Editing a minibinder against a DUF4279 protein

The target was a DUF4279 domain-containing protein from Paraburkholderia youngii. Its site combined a face of beta strands with neighbouring loops, offering aromatic, aliphatic and charged side chains.

Target sequence: MNVHQLAHASFSIAGDDLDPDVWTRYFGVSPDTAIVKGKRFLTPSGRLSSVPGRTGVWGVRSKAAVHSDSLEPHLRYLIDRLNLPRDDLRQLLADKGAQMRFFCYWDNERGDRVPDVPDDIRTMMEAMGGTVEIDEYR

The starting binder, 80 residues long: MRRFFRRRGDYELWIEDGVLILRYRENGRVEEIELPIDADDVERIENFTNEELSEYLALYSWAFGIPFSDLKPFRLFFRR

In silico complex, binder last:
């Protein structure tokens, strides 16, 4: 379904020399985004970028699988899909020089919606050395 | 060669060889931020929904090692 949603989320790992295949094997999940440093990558429109990327990226999205205008269902889907938390993930990120985040789209045109990131998810991400970022549109 | 594309308020958008350049004045200084982009995408990005813009900027933030907060002026420039 190609209906615009008011919320969705993605999980991304990025690093200067990140090898996406390492993270595919680690999570056992095929990524929606796989960028290798120095290579052209697929833009959201499905076209190859005209400029090579400068970092490696591995990422998965919730929006094809979850249809909700609230963030929690999107984040819980990603957590279940990736089997988070993982005891060894913080160390693996440090060993690979990689950064991990949830990125949350939050449409709030009317100004009356509060992004519903659960506190336990924020705590889990901090414990593993990751971040939660919210891109809010008004 | 740098080509002027559009002005919105105190922001000027320029294009140079696959790079968007957003110029603005902050604290009495001229600031510029660059975003590598396909020249063909400039026309498309002006018509993006907020969802499309968010996805595009997030992808480019990670692909080029640019903190997403540094792209906020581009978001303000293009948002609907």

Every structure and binding outcome here came from computational prediction, and none was measured. The binder laid its second helix across the site, flanked by its first and third. Each mutant was built on the best design so far and compared with it. Edited residues are always the binder's, and the partners they touch are the target's.

We began with G18Y, T49L, E51I and E55D. G18 and T49 had no steady partners, E51 hydrogen-bonded to target H8, and both glutamates paired with target K63. The model suggested much lower affinity. The binder shifted, and although Y18 reached target F103, neither I51 nor D55 held any contact. Losing those polar anchors probably contributed.

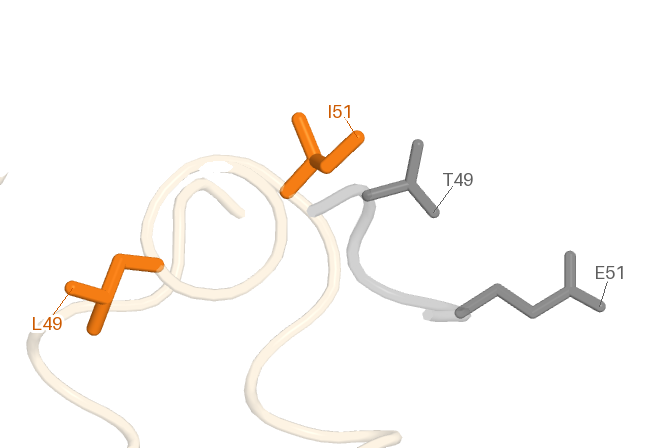
E51I and T49L, with the old binder laid onto the new pose, old side chains gray, new ones orange, and no target residue (otherwise blue) near enough to draw. In every panel, a dashed line is a polar contact in that particular model; some don't hold up in repeat predictions, and the text doesn't count them.

Next came P36W, E51F, L59F and F68L. Besides E51's polar contacts, these positions touched target V51, F41 and F103, respectively. The edits weakened predicted binding. The new residues all found packing partners, but F51 could not pair with target K63, a loss that extra packing may not have repaid.

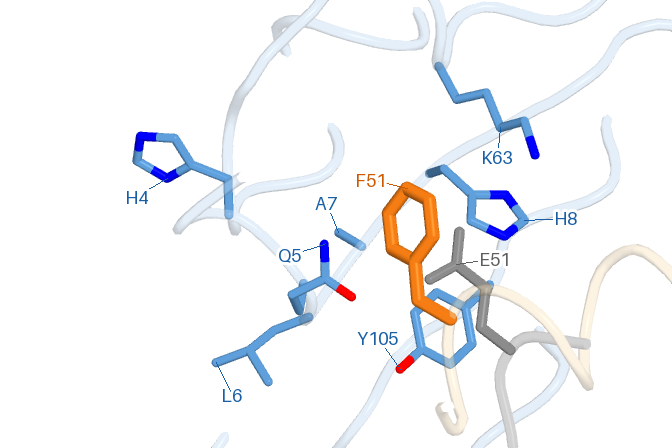
E51F with target Q5, H8, K63 and Y105.

A58T and G65L changed an alanine resting on target F103 and a glycine grazing target T55. So edited, the binder was expected to bind far less strongly. No reliable pose emerged. Branched threonine suits helices poorly, and the loop after the second helix may need glycine's flexibility.

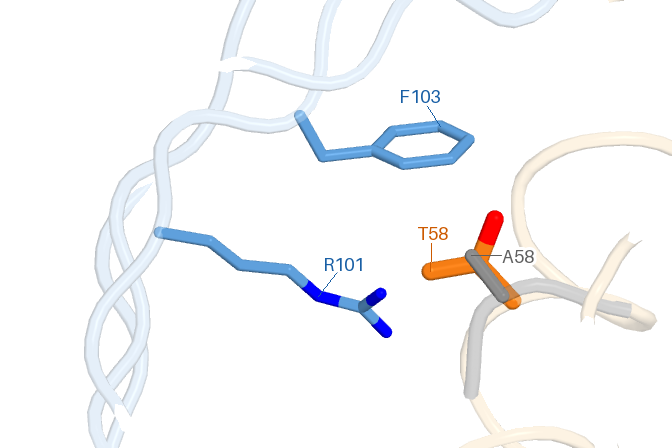
A58T with target R101 and F103.

Y60M and R75K replaced a tyrosine on target F41 and T43 and an arginine paired with target D135. Set against the best design so far, this mutant was predicted to be superior, and both edits were kept. M60 stayed on F41, while K75 retained the salt bridge and added a hydrogen bond to the backbone of target E136. Lysine's compact charged tip may have fitted this strand better.

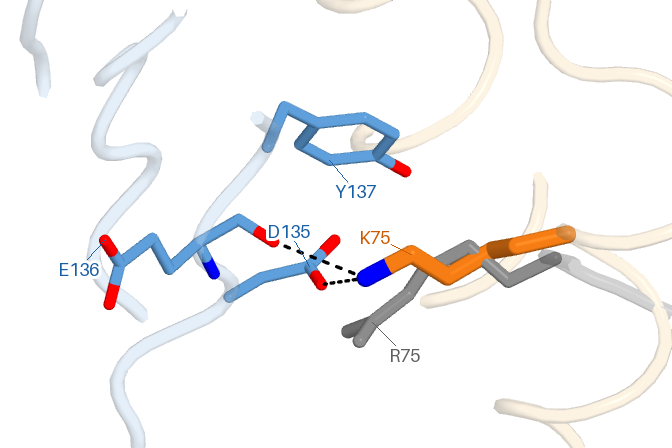
R75K with target D135, E136 and Y137.

We then tried E26D, R44D, F48L and M60F. E26 and F48 had no steady contacts, R44 lay beside the like-charged target R47, and M60 touched target F41. Predicted affinity was roughly preserved. D44 formed a salt bridge with R47, but E51 lost its hydrogen bond to target H8, so gains and losses may have cancelled.

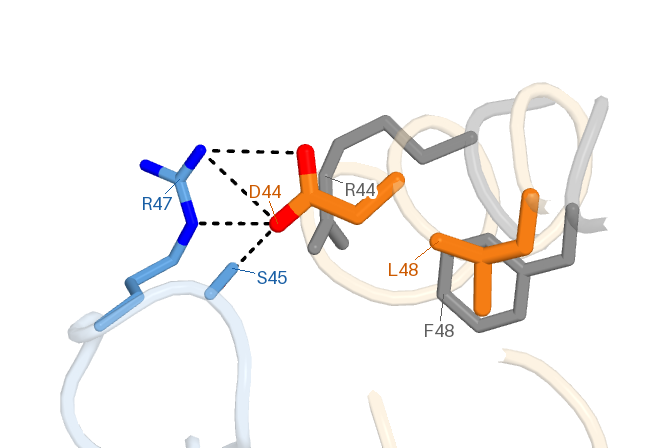
R44D and F48L with target S45 and R47.

Another mutant combined M60F, on target F41, with W62R, where tryptophan covered target A14, V57 and R101. The model left affinity about where it was. R62 kept much of that packing and a hydrogen bond to target S12, despite the like charge of R101. Tryptophan's ring appeared dispensable.

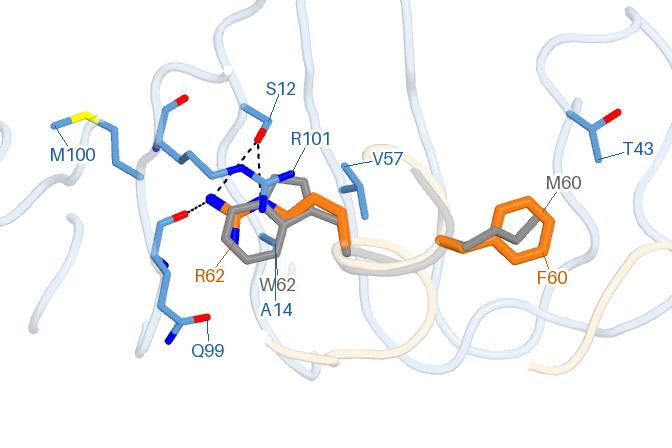
W62R and M60F with target S12, A14, T43, V57 and R101.

R44L, A58Y, W62Q and F68P altered the neighbour of target R47 and the residues covering target V57, R101 and F103. They made little difference to computed binding. Q62 and P68 touched less than their predecessors, while Y58 lay against R101 and F103 and hydrogen-bonded to target S12, perhaps compensating.

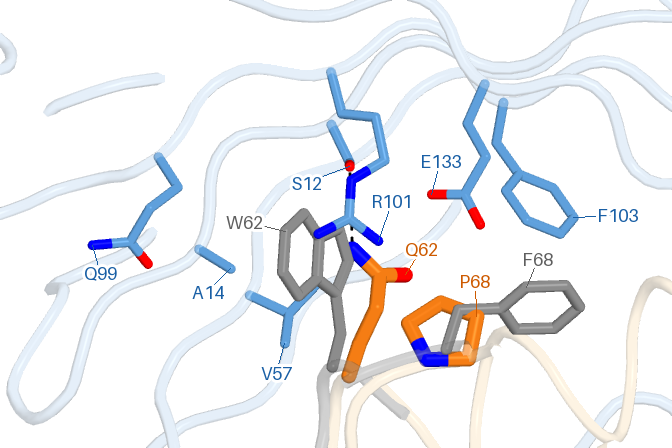
W62Q and F68P with target S12, V57, R101, F103 and E133.

D41E and K72R were conservative edits. By now D41 had no steady partner, and K72 only brushed target E133. With these, the binder was expected to bind more strongly, and both were carried forward. E41 merely grazed target T43 and R47, and R72 held no steady contact, so the contacts did not explain the gain.

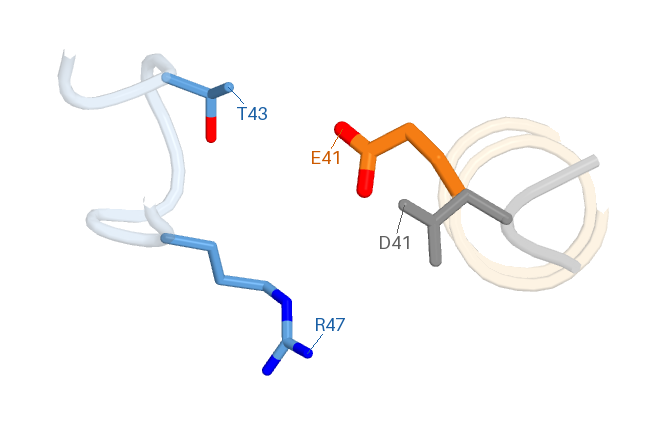
D41E with target T43 and R47.

M60Y and K75R restored the original residues beside target F41 and D135. This mutant's predicted binding was far inferior. R75 still paired with D135 but lost the hydrogen bond to the backbone of target E136. That supported the earlier pair of edits, again without separating them.

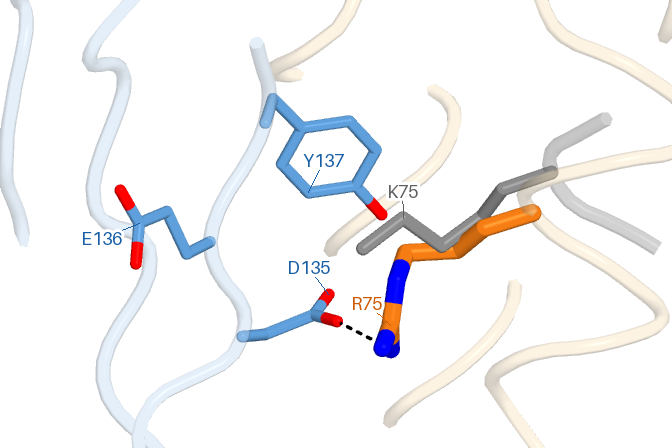
K75R with target D135, E136 and Y137.

R44Y, E51V, G65Q and R79D followed, at positions touching target R47, H8 and K63, T55, and Y137, respectively. Modelled affinity fell sharply. V51 packed on target H8 and Y105 without glutamate's polar bonds, and binder S54 let go of Y137. Either those losses or replacing the loop glycine could have been responsible.

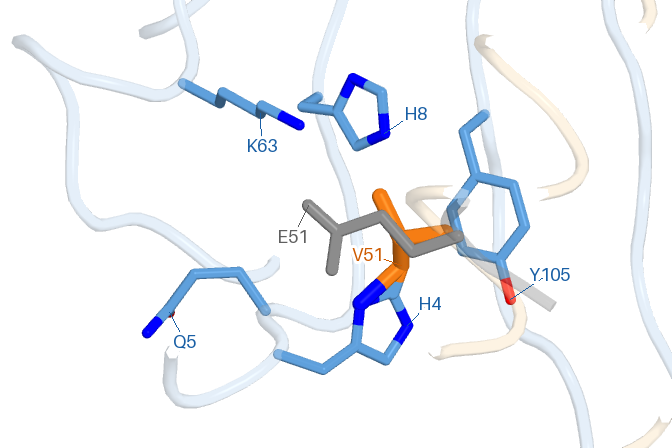
E51V with target H8, K63 and Y105.

E55K and K75H changed a glutamate paired with target R61 and K63 and the lysine paired with target D135. The model suggested far lower affinity and could not place the binder with confidence. Lysine at 55 would face positive charges, and a shorter, mostly neutral histidine at 75 would probably give up the salt bridge.

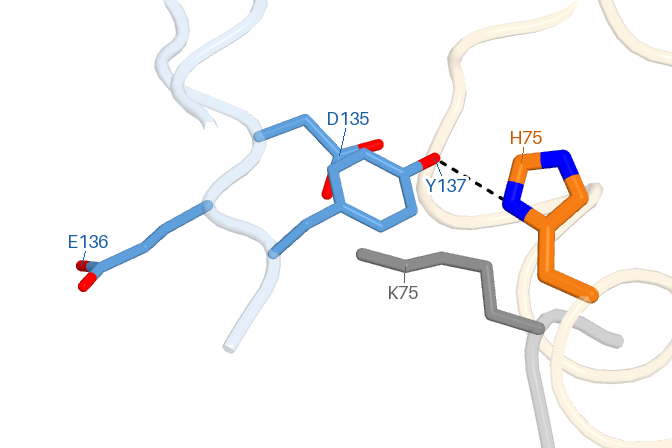
K75H with target D135, E136 and Y137.

R44I and Y56F edited the neighbour of target R47 and a tyrosine lying on target T43 and P44. They left predicted binding essentially unchanged. F56 packed as before, suggesting the hydroxyl was unnecessary. Binder D38 and E41 gained salt bridges to R47, with no net benefit.

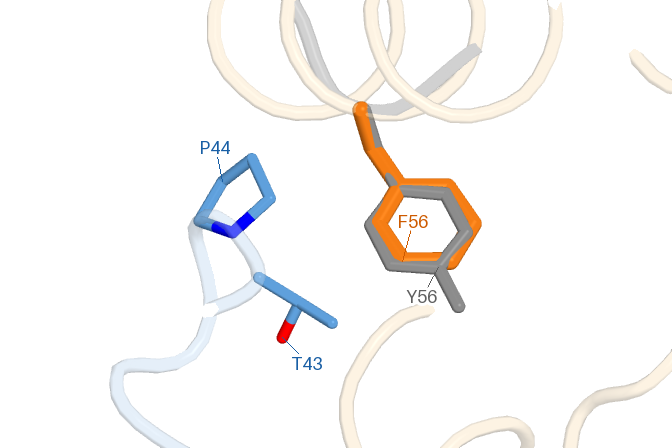
Y56F with target T43 and P44.

Then came S54N, G65P, F68W and R79K. S54 hydrogen-bonded to target D135 and Y137, G65 skimmed target T55, F68 covered target F103, and R79 touched Y137. The edited binder was expected to bind much less strongly. It had no dependable pose, leaving the cause open, though proline could have distorted the loop and the larger residues could have crowded the strands.

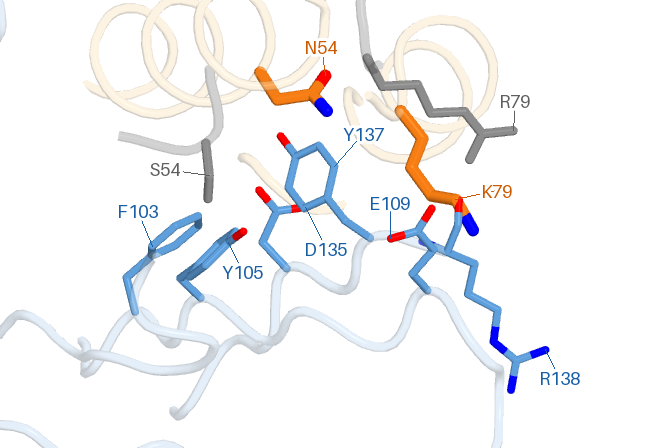
R79K and S54N, laid onto the earlier design's pose, with target F103, Y105, D135, Y137 and R138.

L59Q and R79L replaced a leucine nestled among target I35, F41, T43 and P44, and the arginine on target Y137. Predicted binding was inferior to that of the best design so far. L79 still touched Y137, and Q59 hydrogen-bonded to the backbone of target L42. A polar amide may nevertheless have suited this greasy patch poorly.

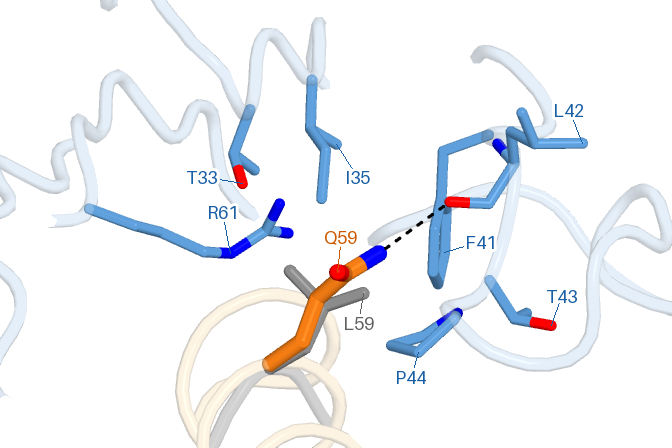
L59Q with target I35, F41, L42, T43 and P44.

M60Q and F68R changed hydrophobic residues resting on target F41 and F103, respectively. Computed affinity dropped steeply. Q60 made only glancing contacts, and R68 left F103 for a salt bridge with target E133. The new charge pair apparently could not replace the packing on two aromatic rings.

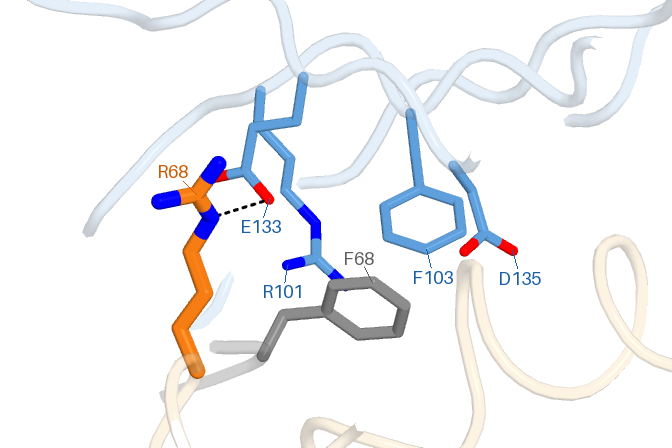
F68R with target R101, F103, E133 and D135.

E51W, Y56L, W62E and A63Y altered contacts with target H8, P44, V57 and F41, respectively. The model put affinity far lower. The pose shifted, W51 made no polar bonds, and L56 lost contact. E62 paired with target R101, but Y63 lacked alanine's backbone hydrogen bonds to target R54 and T55, perhaps because its bulk pushed the helix away.

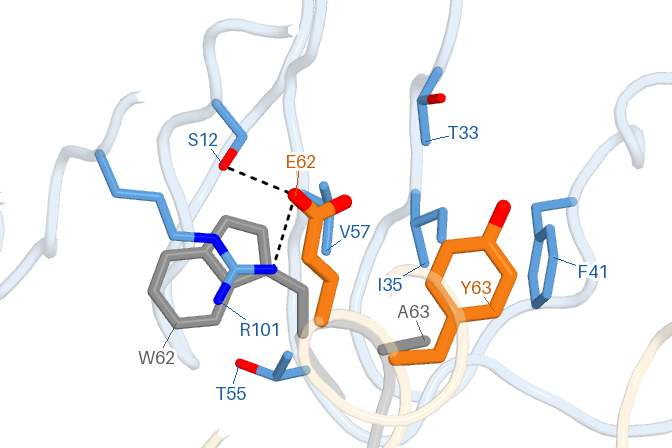
W62E and A63Y with target S12, I35, F41, T55, V57 and R101.

We also tried E51S, A58Y, W62L and F64Y. E51 bonded to target H8 and K63, A58 and W62 lay beside target R101, and F64 packed on target F41 and V51. These edits strengthened predicted binding, and all were kept. Little S51 hydrogen-bonded to both H8 and K63, suggesting that polarity mattered more there than charge. Y58 reached target S12, which L62 no longer touched, and Y64 added a hydrogen bond to V51's backbone. No single edit could be credited, and A58Y had already appeared in a neutral mutant.

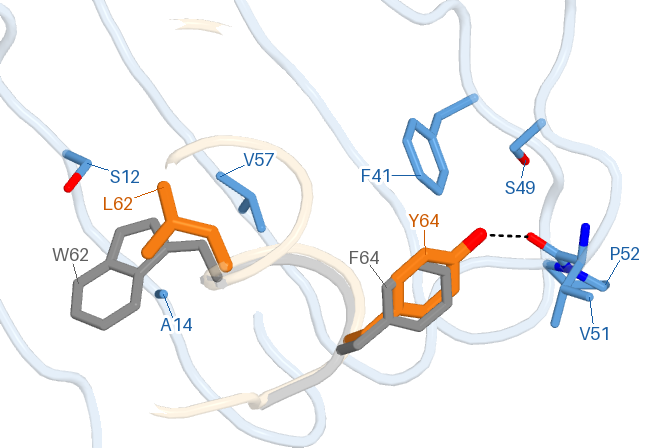
F64Y and W62L with target S12, A14, F41, V51 and V57.

A63K and R79E replaced the alanine against target F41 and an arginine touching target Y137 and R138. With them, the binder was expected to bind less strongly. The new lysine reached more target residues, but E79 lost R138, and binder E55 lost its salt bridge to target R61. Crowding at 63, the lost contacts, or both may have been the cause.

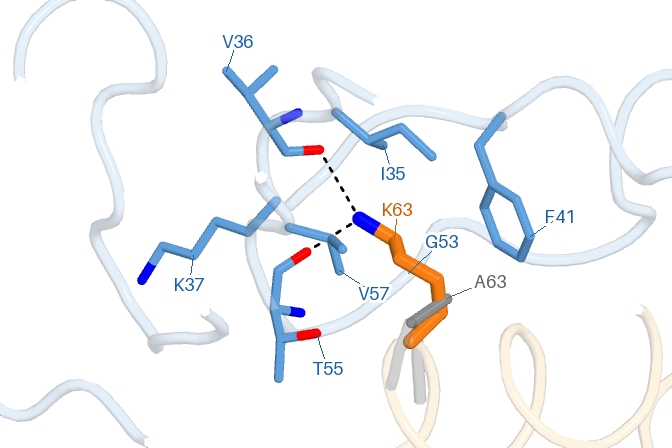
A63K with target I35, V36, F41, G53, T55 and V57.

The best design overall therefore carried D41E, E51S, A58Y, Y60M, W62L, F64Y, K72R and R75K. It had a confidently modelled interface and was predicted to bind far better than the starting binder.

Final sequence: MRRFFRRRGDYELWIEDGVLILRYRENGRVEEIELPIDADEVERIENFTNSELSEYLYLMSLAYGIPFSDLRPFKLFFRR

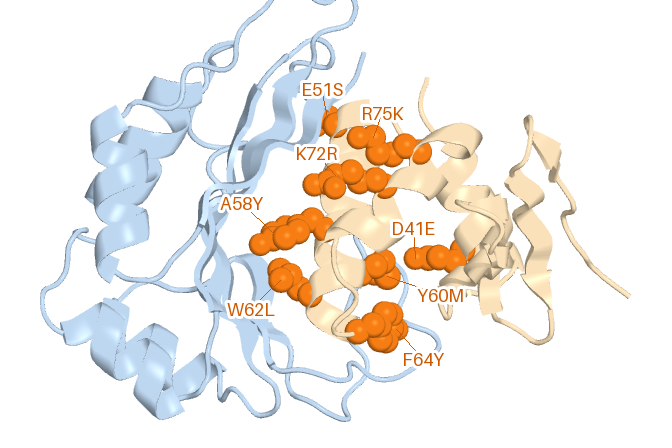
The final complex, with the target pale blue, the binder pale orange and side chains that differ from the start as orange spheres.

So what did this target want? Since edits always came in groups, the lessons remained inferences. The predictions favored a second helix anchored by polar groups: serine or glutamate at binder position 51 for target H8 and K63, serine at 54 for target D135, and glutamate at 55 for target R61 and K63. They favored nonpolar packing on target F41 from L59, M60 and an aromatic at 64, and on target F103 from Y58 and F68. On the third helix, they favored lysine at 75 against target D135 and E136.

Positions 44 and 62 tolerated varied side chains. The predictions argued against hydrophobic residues at 51, positive charge at 55, glutamine at 59 or 60, bulk at 63 and replacing G65. An added salt bridge was no guarantee of better predicted binding, especially when existing packing or hydrogen bonds were lost.